# Mutating a nanobody against Regulator of ribonuclease activity B

The target was Regulator of ribonuclease activity B: MALRRENQHILSNLAKNGLDLSREVEIEFECQFSTKSKAVAARTKMRSLGSLPAEGLYMIAHRTSGKDLCSLLVCVPMIPDVQLISELEARLRFVGDLCGGNVSGWEFPEA

The starting nanobody, numbered sequentially along the chain, was: EVQLVESGGGLVQAGGSLRLSCVASGILSEKRAFAWYRQPPGNERDWVATIYKERIHYADSVKGRFTVSRDNAKNTLYLQMNSLEPEDTATYYCWDDYNEIWGQGTLVTVSS

This is the structural model for those sequences.
Amino acid sequence: MALRRENQHILSNLAKNGLDLSREVEIEFECQFSTKSKAVAARTKMRSLGSLPAEGLYMIAHRTSGKDLCSLLVCVPMIPDVQLISELEARLRFVGDLCGGNVSGWEFPEA
Amino acid sequence: EVQLVESGGGLVQAGGSLRLSCVASGILSEKRAFAWYRQPPGNERDWVATIYKERIHYADSVKGRFTVSRDNAKNTLYLQMNSLEPEDTATYYCWDDYNEIWGQGTLVTVSS
């Protein structure tokens, strides 16, 4: 599957719906884990590898239907760029795969 | 040697409001995430909310009732809790996500 093609389609739809892609925003990437311990392990690995921004990396956790759901979030300031988004998503998927996580994607913030 | 000190806990009736404060001994950096957790009696600590710059994430159980804010001049993080329910009874902790440091906690008891 061509991750760059998928992300280009997403960006094109966002622009069609009126989002301004010409200015710097913080893009938020998310990797979900079924347990807190997996998310903590992934955060440690991401920090040690240094391939993703450290200060914009943080964790949130929910309890849903009796299960812990933990997400690692990576916030990166950029003028939206398909190649950079796709590269960062791939780096997050690499660590997610090592630690049993599932990358749910990225989000373009509304303000 | 960052330290976090929570305050503002106490006894409140259901439906009431309470504001918790978390004072940091160091600078409360906008470039790092800070969070509130709570530990109900006899249970594990549960995530409540996280703030990173302008982004605020809330647990589903508190959305619409709790509000996180911060005052960087005072190095203080706040948790405004409205429409409190007995299930909100817990020790509330401030968390520095980057340095992985817990505060000492402040007890909130919500009576029916």
């Amino acid at each position: 599957m061509a991750l760059r093609r998928e992300n280009q389609h997403i960006l094109s739809n966002l622009a069609k719906n009126g989002l301004d892609l010409s200015r710097e925003v913080e893009i938020e990437f998310e990797c979900q884990f079924s347990t807190k311990s997996k998310a903590v392990a992934a955060r440690t690995k991401m920090r040690s590898l240094g391939s993703l921004p450290a200060e914009g990396l943080y964790m949130i956790a929910h309890r849903t239907s009796g299960k812990d759901l933990c997400s690692l979030l990576v916030c990166v300031p950029m003028i939206p760029d398909v190649q950079l988004i796709s590269e960062l998503e791939a780096r997050l998927r690499f660590v997610g795969d090592l630690c049993g996580g599932n990358v749910s994607g990225w989000e373009f913030p509304e303000a | 040697e960052v330290q976090l000190v929570e305050s503002g806990g106490g006894l409140v009736q259901a439906g009431g409001s309470l504001r918790l404060s978390c004072v940091a001994s160091g600078i409360l950096s906008e470039k790092r995430a800070f969070a509130w957790y709570r530990q109900p009696p006899g249970n594990e600590r549960d995530w409540v909310a996280t703030i990173y710059k302008e982004r605020i994430h809330y647990a589903d159980s508190v959305k619409g009732r709790f509000t996180v804010s911060r005052d960087n001049a005072k190095n203080t993080l706040y948790l405004q809790m409205n429409s409190l329910e007995p299930e909100d009874t817990a020790t509330y902790y401030c968390w520095d996500d980057y340095n992985e440091i817990w505060g000492q906690g402040t007890l909130v008891t919500v009576s029916s």

All structures here were modelled, and every effect on binding was predicted from them rather than measured.

## 1. D to P at position 97

Changing D to P at position 97, in CDR3, made the design rank far lower than the starting baseline. D97 had formed a salt bridge with target R43, rested against target Y58 and hydrogen-bonded through its backbone to target R47. The variant could not be placed reliably. Proline removes both the charge and the backbone NH, and either loss could have mattered.

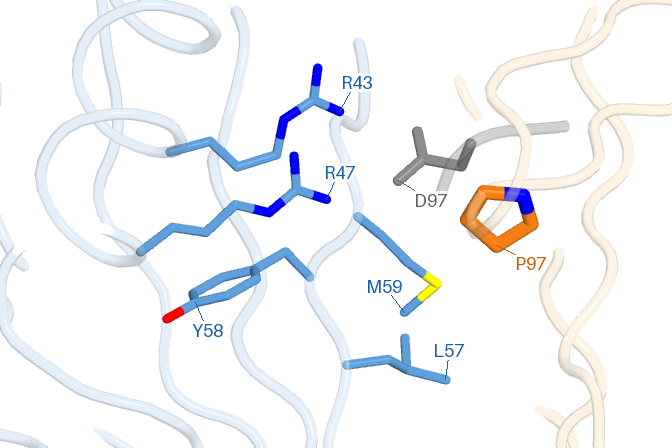
D to P at position 97, with the old side chain in gray, the new one in orange and target residues including R43, R47 and Y58 in blue. Each close-up shows one of several predicted models, with close polar atoms joined by dashes; the text counts only contacts that most of the models share.

## 2. K to I at position 31

The CDR1 mutation K to I at position 31 ranked about level with the baseline and was not kept. Both side chains lay against E55, on a target helix, which suggests that this contact did not need a positive charge.

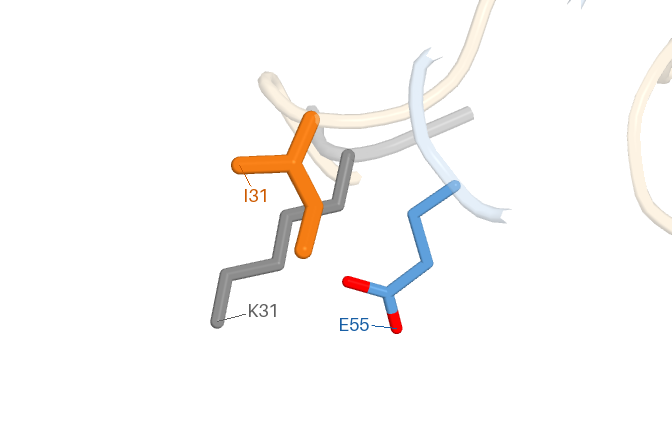
K to I at position 31, beside target E55.

## 3. A to F at position 33

With A to F at position 33, in CDR1, the design ranked far lower. The alanine methyl had sat against Y58, on a target strand, and the variant had no dependable binding pose. A phenyl ring probably needed more room than this spot offered.

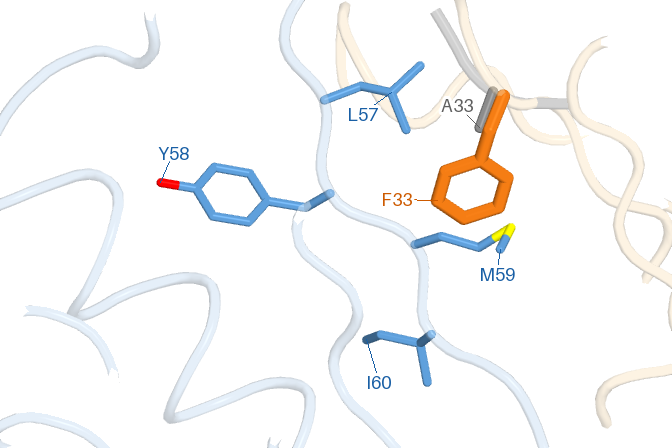
A to F at position 33, with target L57, Y58, M59 and I60.

## 4. D to S at position 97

D to S at position 97 ranked far below the baseline. No convincing complex emerged to replace the aspartate's contacts with target R43, R47 and Y58. Serine keeps an ordinary backbone, so proline's rigidity is unlikely to be the whole explanation for this position's sensitivity. The carboxylate itself seemed to matter.

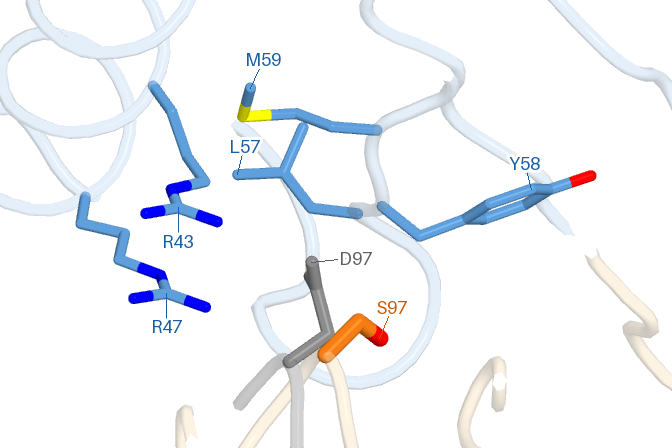
D to S at position 97, near target R43, R47 and Y58.

## 5. R to K at position 32

Swapping R to K at position 32 left the ranking essentially unchanged, and the baseline kept its arginine. Either CDR1 side chain only grazed target E55. Binder D97 picked up a hydrogen bond to the backbone of target M59, without an evident overall benefit.

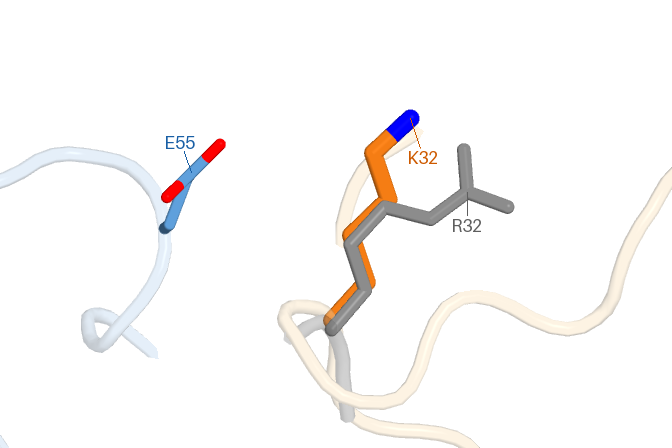
R to K at position 32, beside target E55.

## 6. Y to K at position 52

The variant with Y to K at position 52, in CDR2, ranked higher and became the baseline. The tyrosine had contacted target G56, Y58 and C75. Lysine preserved those contacts and added a salt bridge to target E26. It plausibly suited the site because its hydrocarbon stem could cover the uncharged surface while its amino group reached the acid.

The surroundings shifted too. Binder R32 settled against target E55, framework Y37 hydrogen-bonded to the backbone of target A61, and binder R55 paired with target E107. Meanwhile, binder K53 gave up its salt bridge to target E26, and binder W47 and R55 lost touch with target A61 and C75, respectively.

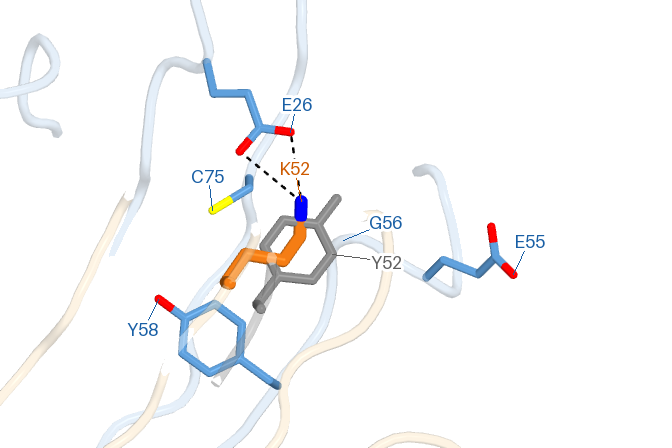
Y to K at position 52, with target E26, G56, Y58 and C75.

## 7. D to Y at position 97

On the new baseline, D to Y at position 97 ranked far lower. Here D97 had leaned on target Y58 and hydrogen-bonded to the backbone of target M59. The variant's placement was uncertain, and a large ring probably could not reproduce that short-range polar contact.

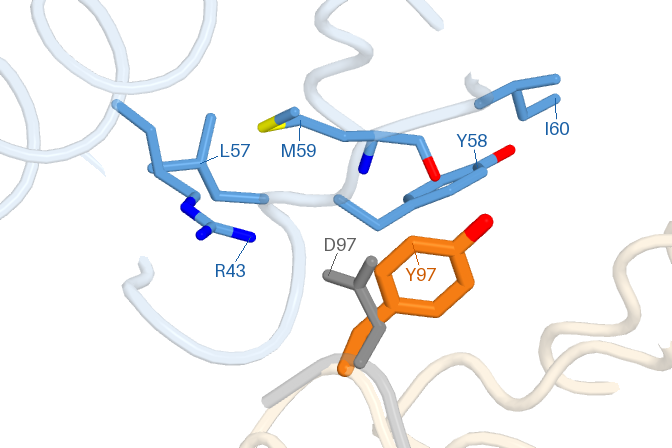
D to Y at position 97, overlaid on the earlier design's pose, with target R43, Y58 and M59.

## 8. K to Q at position 52

Mutating K to Q at position 52 lowered the ranking, so lysine stayed. Glutamine still touched target Y58 and C75 but lost the G56 contact and the E26 salt bridge. Binder K53 resumed its pairing with target E26 without making up the difference, suggesting that the charge was more useful at position 52.

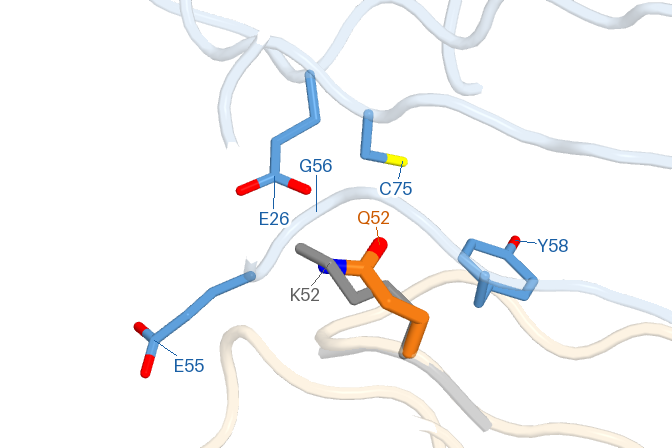
K to Q at position 52, with target E26, G56, Y58 and C75.

## 9. D to I at position 97

The design fell far down the ranking with D to I at position 97. It yielded no trustworthy pose. Isoleucine might in principle pack against target Y58, as aspartate had, but its side chain cannot hydrogen-bond to the target M59 backbone. This again pointed to a need for a compact acidic group.

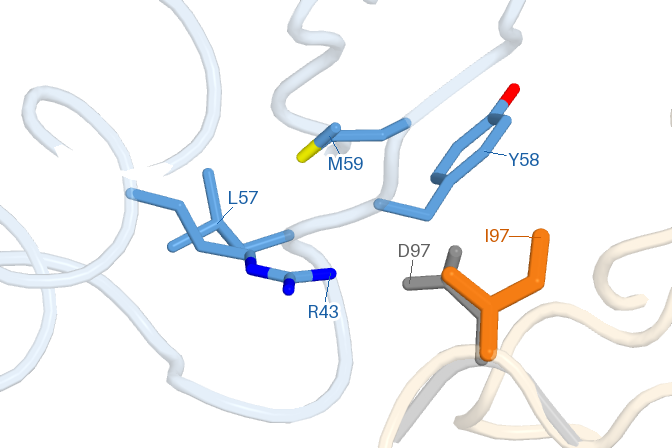
D to I at position 97, overlaid on the earlier design's pose, with target R43, Y58 and M59.

## 10. R to P at position 32

R to P at position 32 ranked far lower. In this baseline, R32 lay against target E55 and formed a salt bridge with it, whereas the variant had no well-defined interface. Lysine had been tolerated on the starting design, so the cause could have been the lost charge, proline's constraint on CDR1, or both.

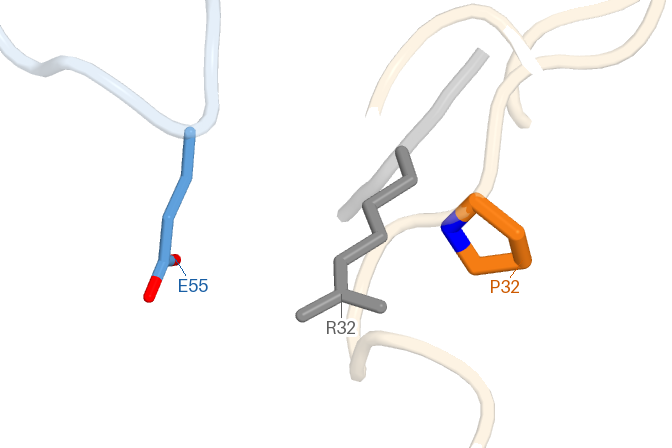
R to P at position 32, beside target E55.

## 11. R to L at position 55

A lower ranking followed the CDR2 mutation R to L at position 55. Arginine had hydrogen-bonded to the backbone of target E26, formed salt bridges with target E28 and E107, and contacted target E28 and P109. Leucine offered only packing, against target E26, C75 and P109, which probably served this acidic patch poorly. New links from binder D46 to the target R63 backbone and from binder K53 to target E26 did not compensate.

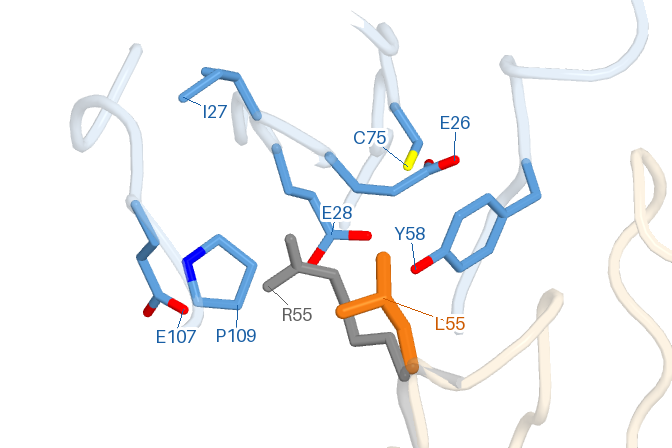
R to L at position 55, with target E26, E28, C75, E107 and P109.

## 12. Y to W at position 98

In CDR3, Y to W at position 98 ranked below the baseline. Tyrosine had rested on target helix residues A54 and E55, while tryptophan lay against target R47 instead. Binder K31 and R32 also lost their packing against target E55, so the larger ring may have disturbed how CDR1 met the helix.

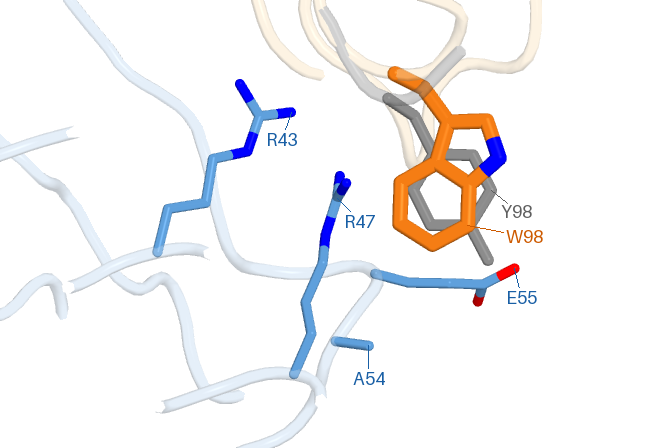
Y to W at position 98, with target R43, R47, A54 and E55.

## 13. Y to R at position 98

The variant carrying Y to R at position 98 ranked far lower. Arginine lost the contact with target A54 and merely brushed target E55, and binder R32 no longer packed against that glutamate. A nearby acid was thus no guarantee of a salt bridge. The tyrosine ring's fit against the helix appeared to matter more.

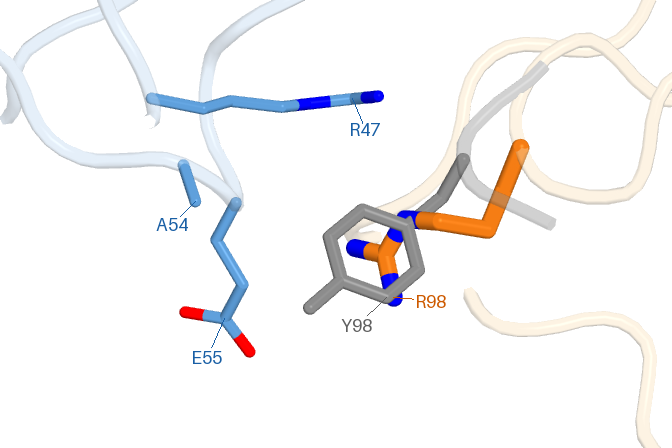
Y to R at position 98, with target R47, A54 and E55.

## 14. S to G at position 29

Trimming S to G at position 29, in CDR1, ranked lower. Serine had made only a glancing contact with target E55, and glycine made no persistent contact. Binder R32 lost its packing against target E55, while binder K53 regained its salt bridge to target E26. The cost may have been indirect, through a change in loop shape.

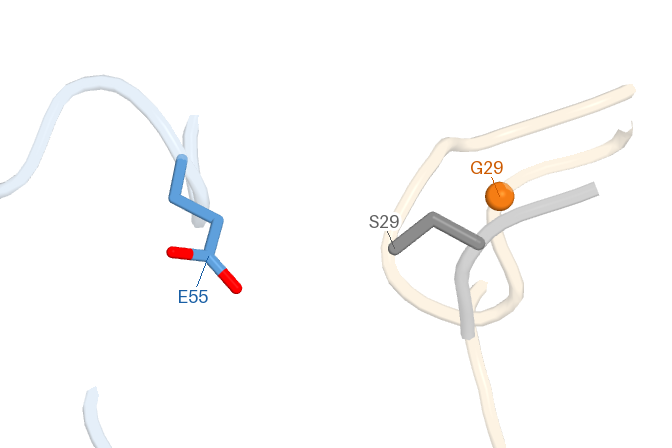
S to G at position 29, near target E55.

## 15. S to A at position 29

S to A at position 29 also ranked lower. Alanine had no lasting contact with the target, and binder Y98 lost its packing against target E55. Since alanine lacks glycine's flexibility, the missing hydroxyl was the likelier shared cause, although the contacts did not reveal its role.

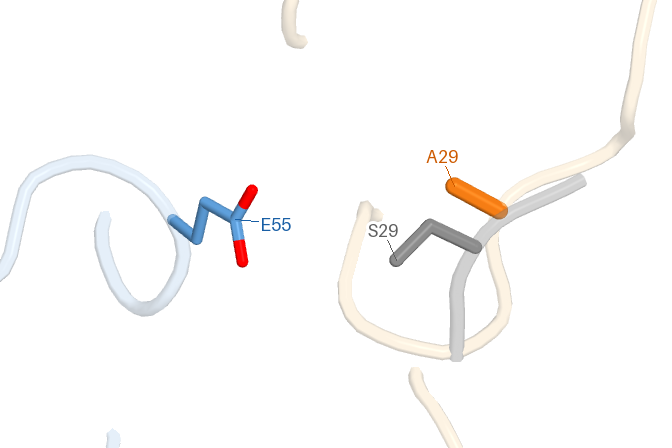
S to A at position 29, near target E55.

## 16. R to N at position 55

With R to N at position 55, the design ranked higher, and this variant, still carrying K52, became the baseline. Asparagine kept the hydrogen bond to the backbone of target E26 and the packing against target E28, but gave up the salt bridges to target E28 and E107. Binder E54 took over the contact with target P109, and binder H57 stopped packing against target Y58.

Leucine had lost the backbone hydrogen bond and ranked lower. A reasonable inference is that this bond mattered more than the charge, and that a short amide supplied it with less flexibility to restrain than arginine.

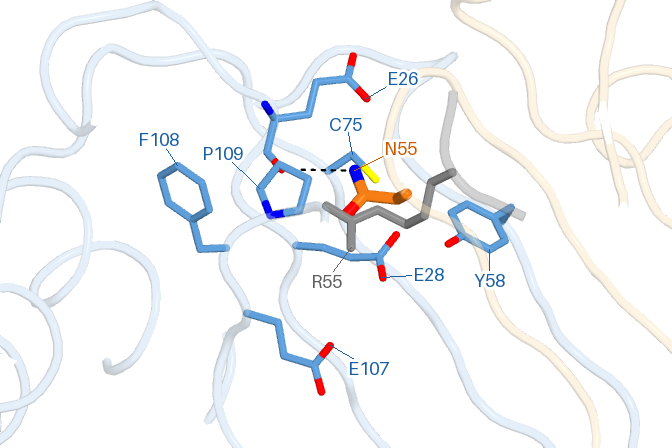
R to N at position 55, with target E26, E28, E107 and P109.

## 17. T to Y at position 50

T to Y at position 50, in CDR2, ranked far below the updated baseline. Threonine had sat against target Y58, and the variant gave no reliable arrangement of the two proteins. As at binder position 33, an aromatic ring probably crowded a space suited to a small side chain.

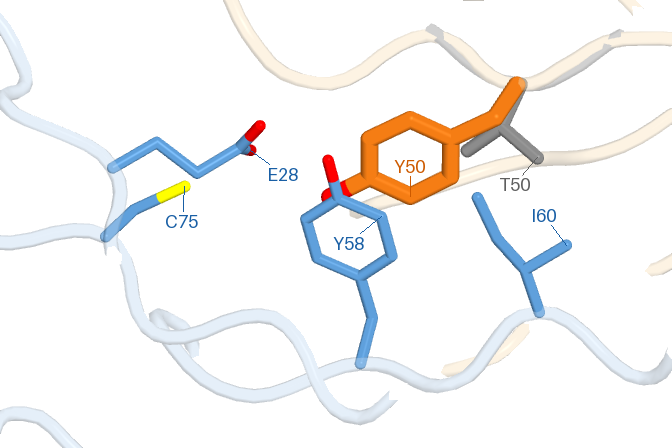
T to Y at position 50, overlaid on the earlier design's pose, with target E28, Y58, I60 and C75.

## 18. H to I at position 57

The ranking was far lower after H to I at position 57. This CDR2 histidine had hydrogen-bonded to target E28 and Y58 while packing against target E28 and I60. With isoleucine, the binding mode was unresolved. A purely hydrophobic side chain cannot supply those hydrogen bonds, which likely contributed to the drop.

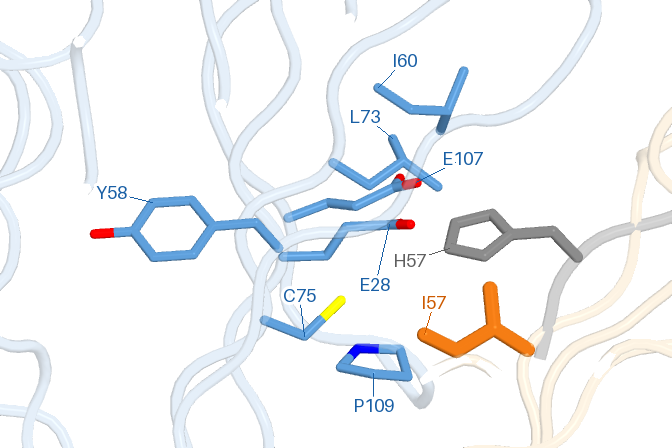
H to I at position 57, with target E28, Y58 and I60.

## 19. K to R at position 31

K to R at position 31 ranked about the same as the baseline and was not carried forward. Arginine rested against target E55 just as lysine and, earlier, isoleucine had, so this position seemed to accept quite different side chains.

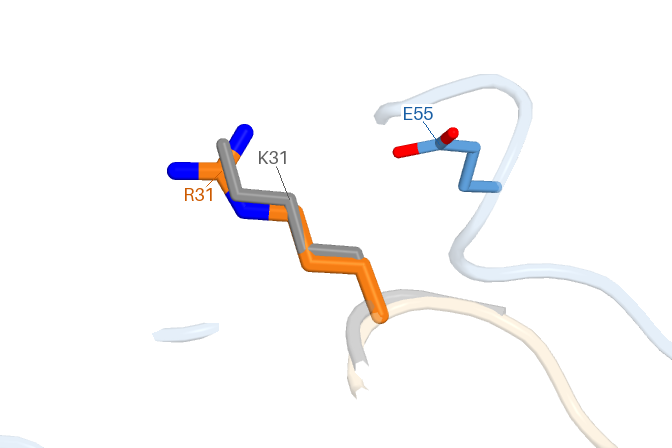
K to R at position 31, beside target E55.

## The best design and what the target wants

The best design combined Y to K at position 52 with R to N at position 55. It ranked far higher than the starting nanobody, and its interface was predicted with confidence.

Its sequence was: EVQLVESGGGLVQAGGSLRLSCVASGILSEKRAFAWYRQPPGNERDWVATIKKENIHYADSVKGRFTVSRDNAKNTLYLQMNSLEPEDTATYYCWDDYNEIWGQGTLVTVSS

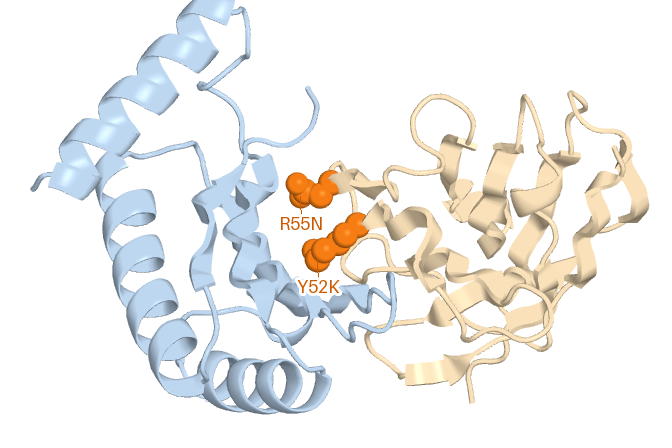
The whole final complex, with the target in pale blue, the binder in pale orange and the side chains that differ from the start as orange spheres.

Along the target's strands, the predictions favored precisely placed polar groups in CDR2. These were a lysine at position 52 reaching target E26, an asparagine at 55 bonding to that residue's backbone, and a histidine at 57 bonding to target E28 and Y58. Positive charge alone was a poor guide even on this acidic surface, since neutral N55 outranked arginine.

Around target Y58, the predictions favored small side chains at binder positions 33 and 50 and aspartate at 97, where every replacement tried ranked far lower. At the helix bearing target A54 and E55, they favored binder Y98, a basic residue at 32 and serine at 29, while position 31 was permissive. Framework Y37, D46 and W47 also met the target, and binder E54 and E100 formed salt bridges with target R23 and R43, respectively, but none of these was tested by mutation.

For predicted binding, the changes to avoid were bulky rings at 33 or 50, proline at 32, hydrophobic replacements for the hydrogen-bonding residues at 55 or 57, and the loss of S29, K52, D97 or Y98.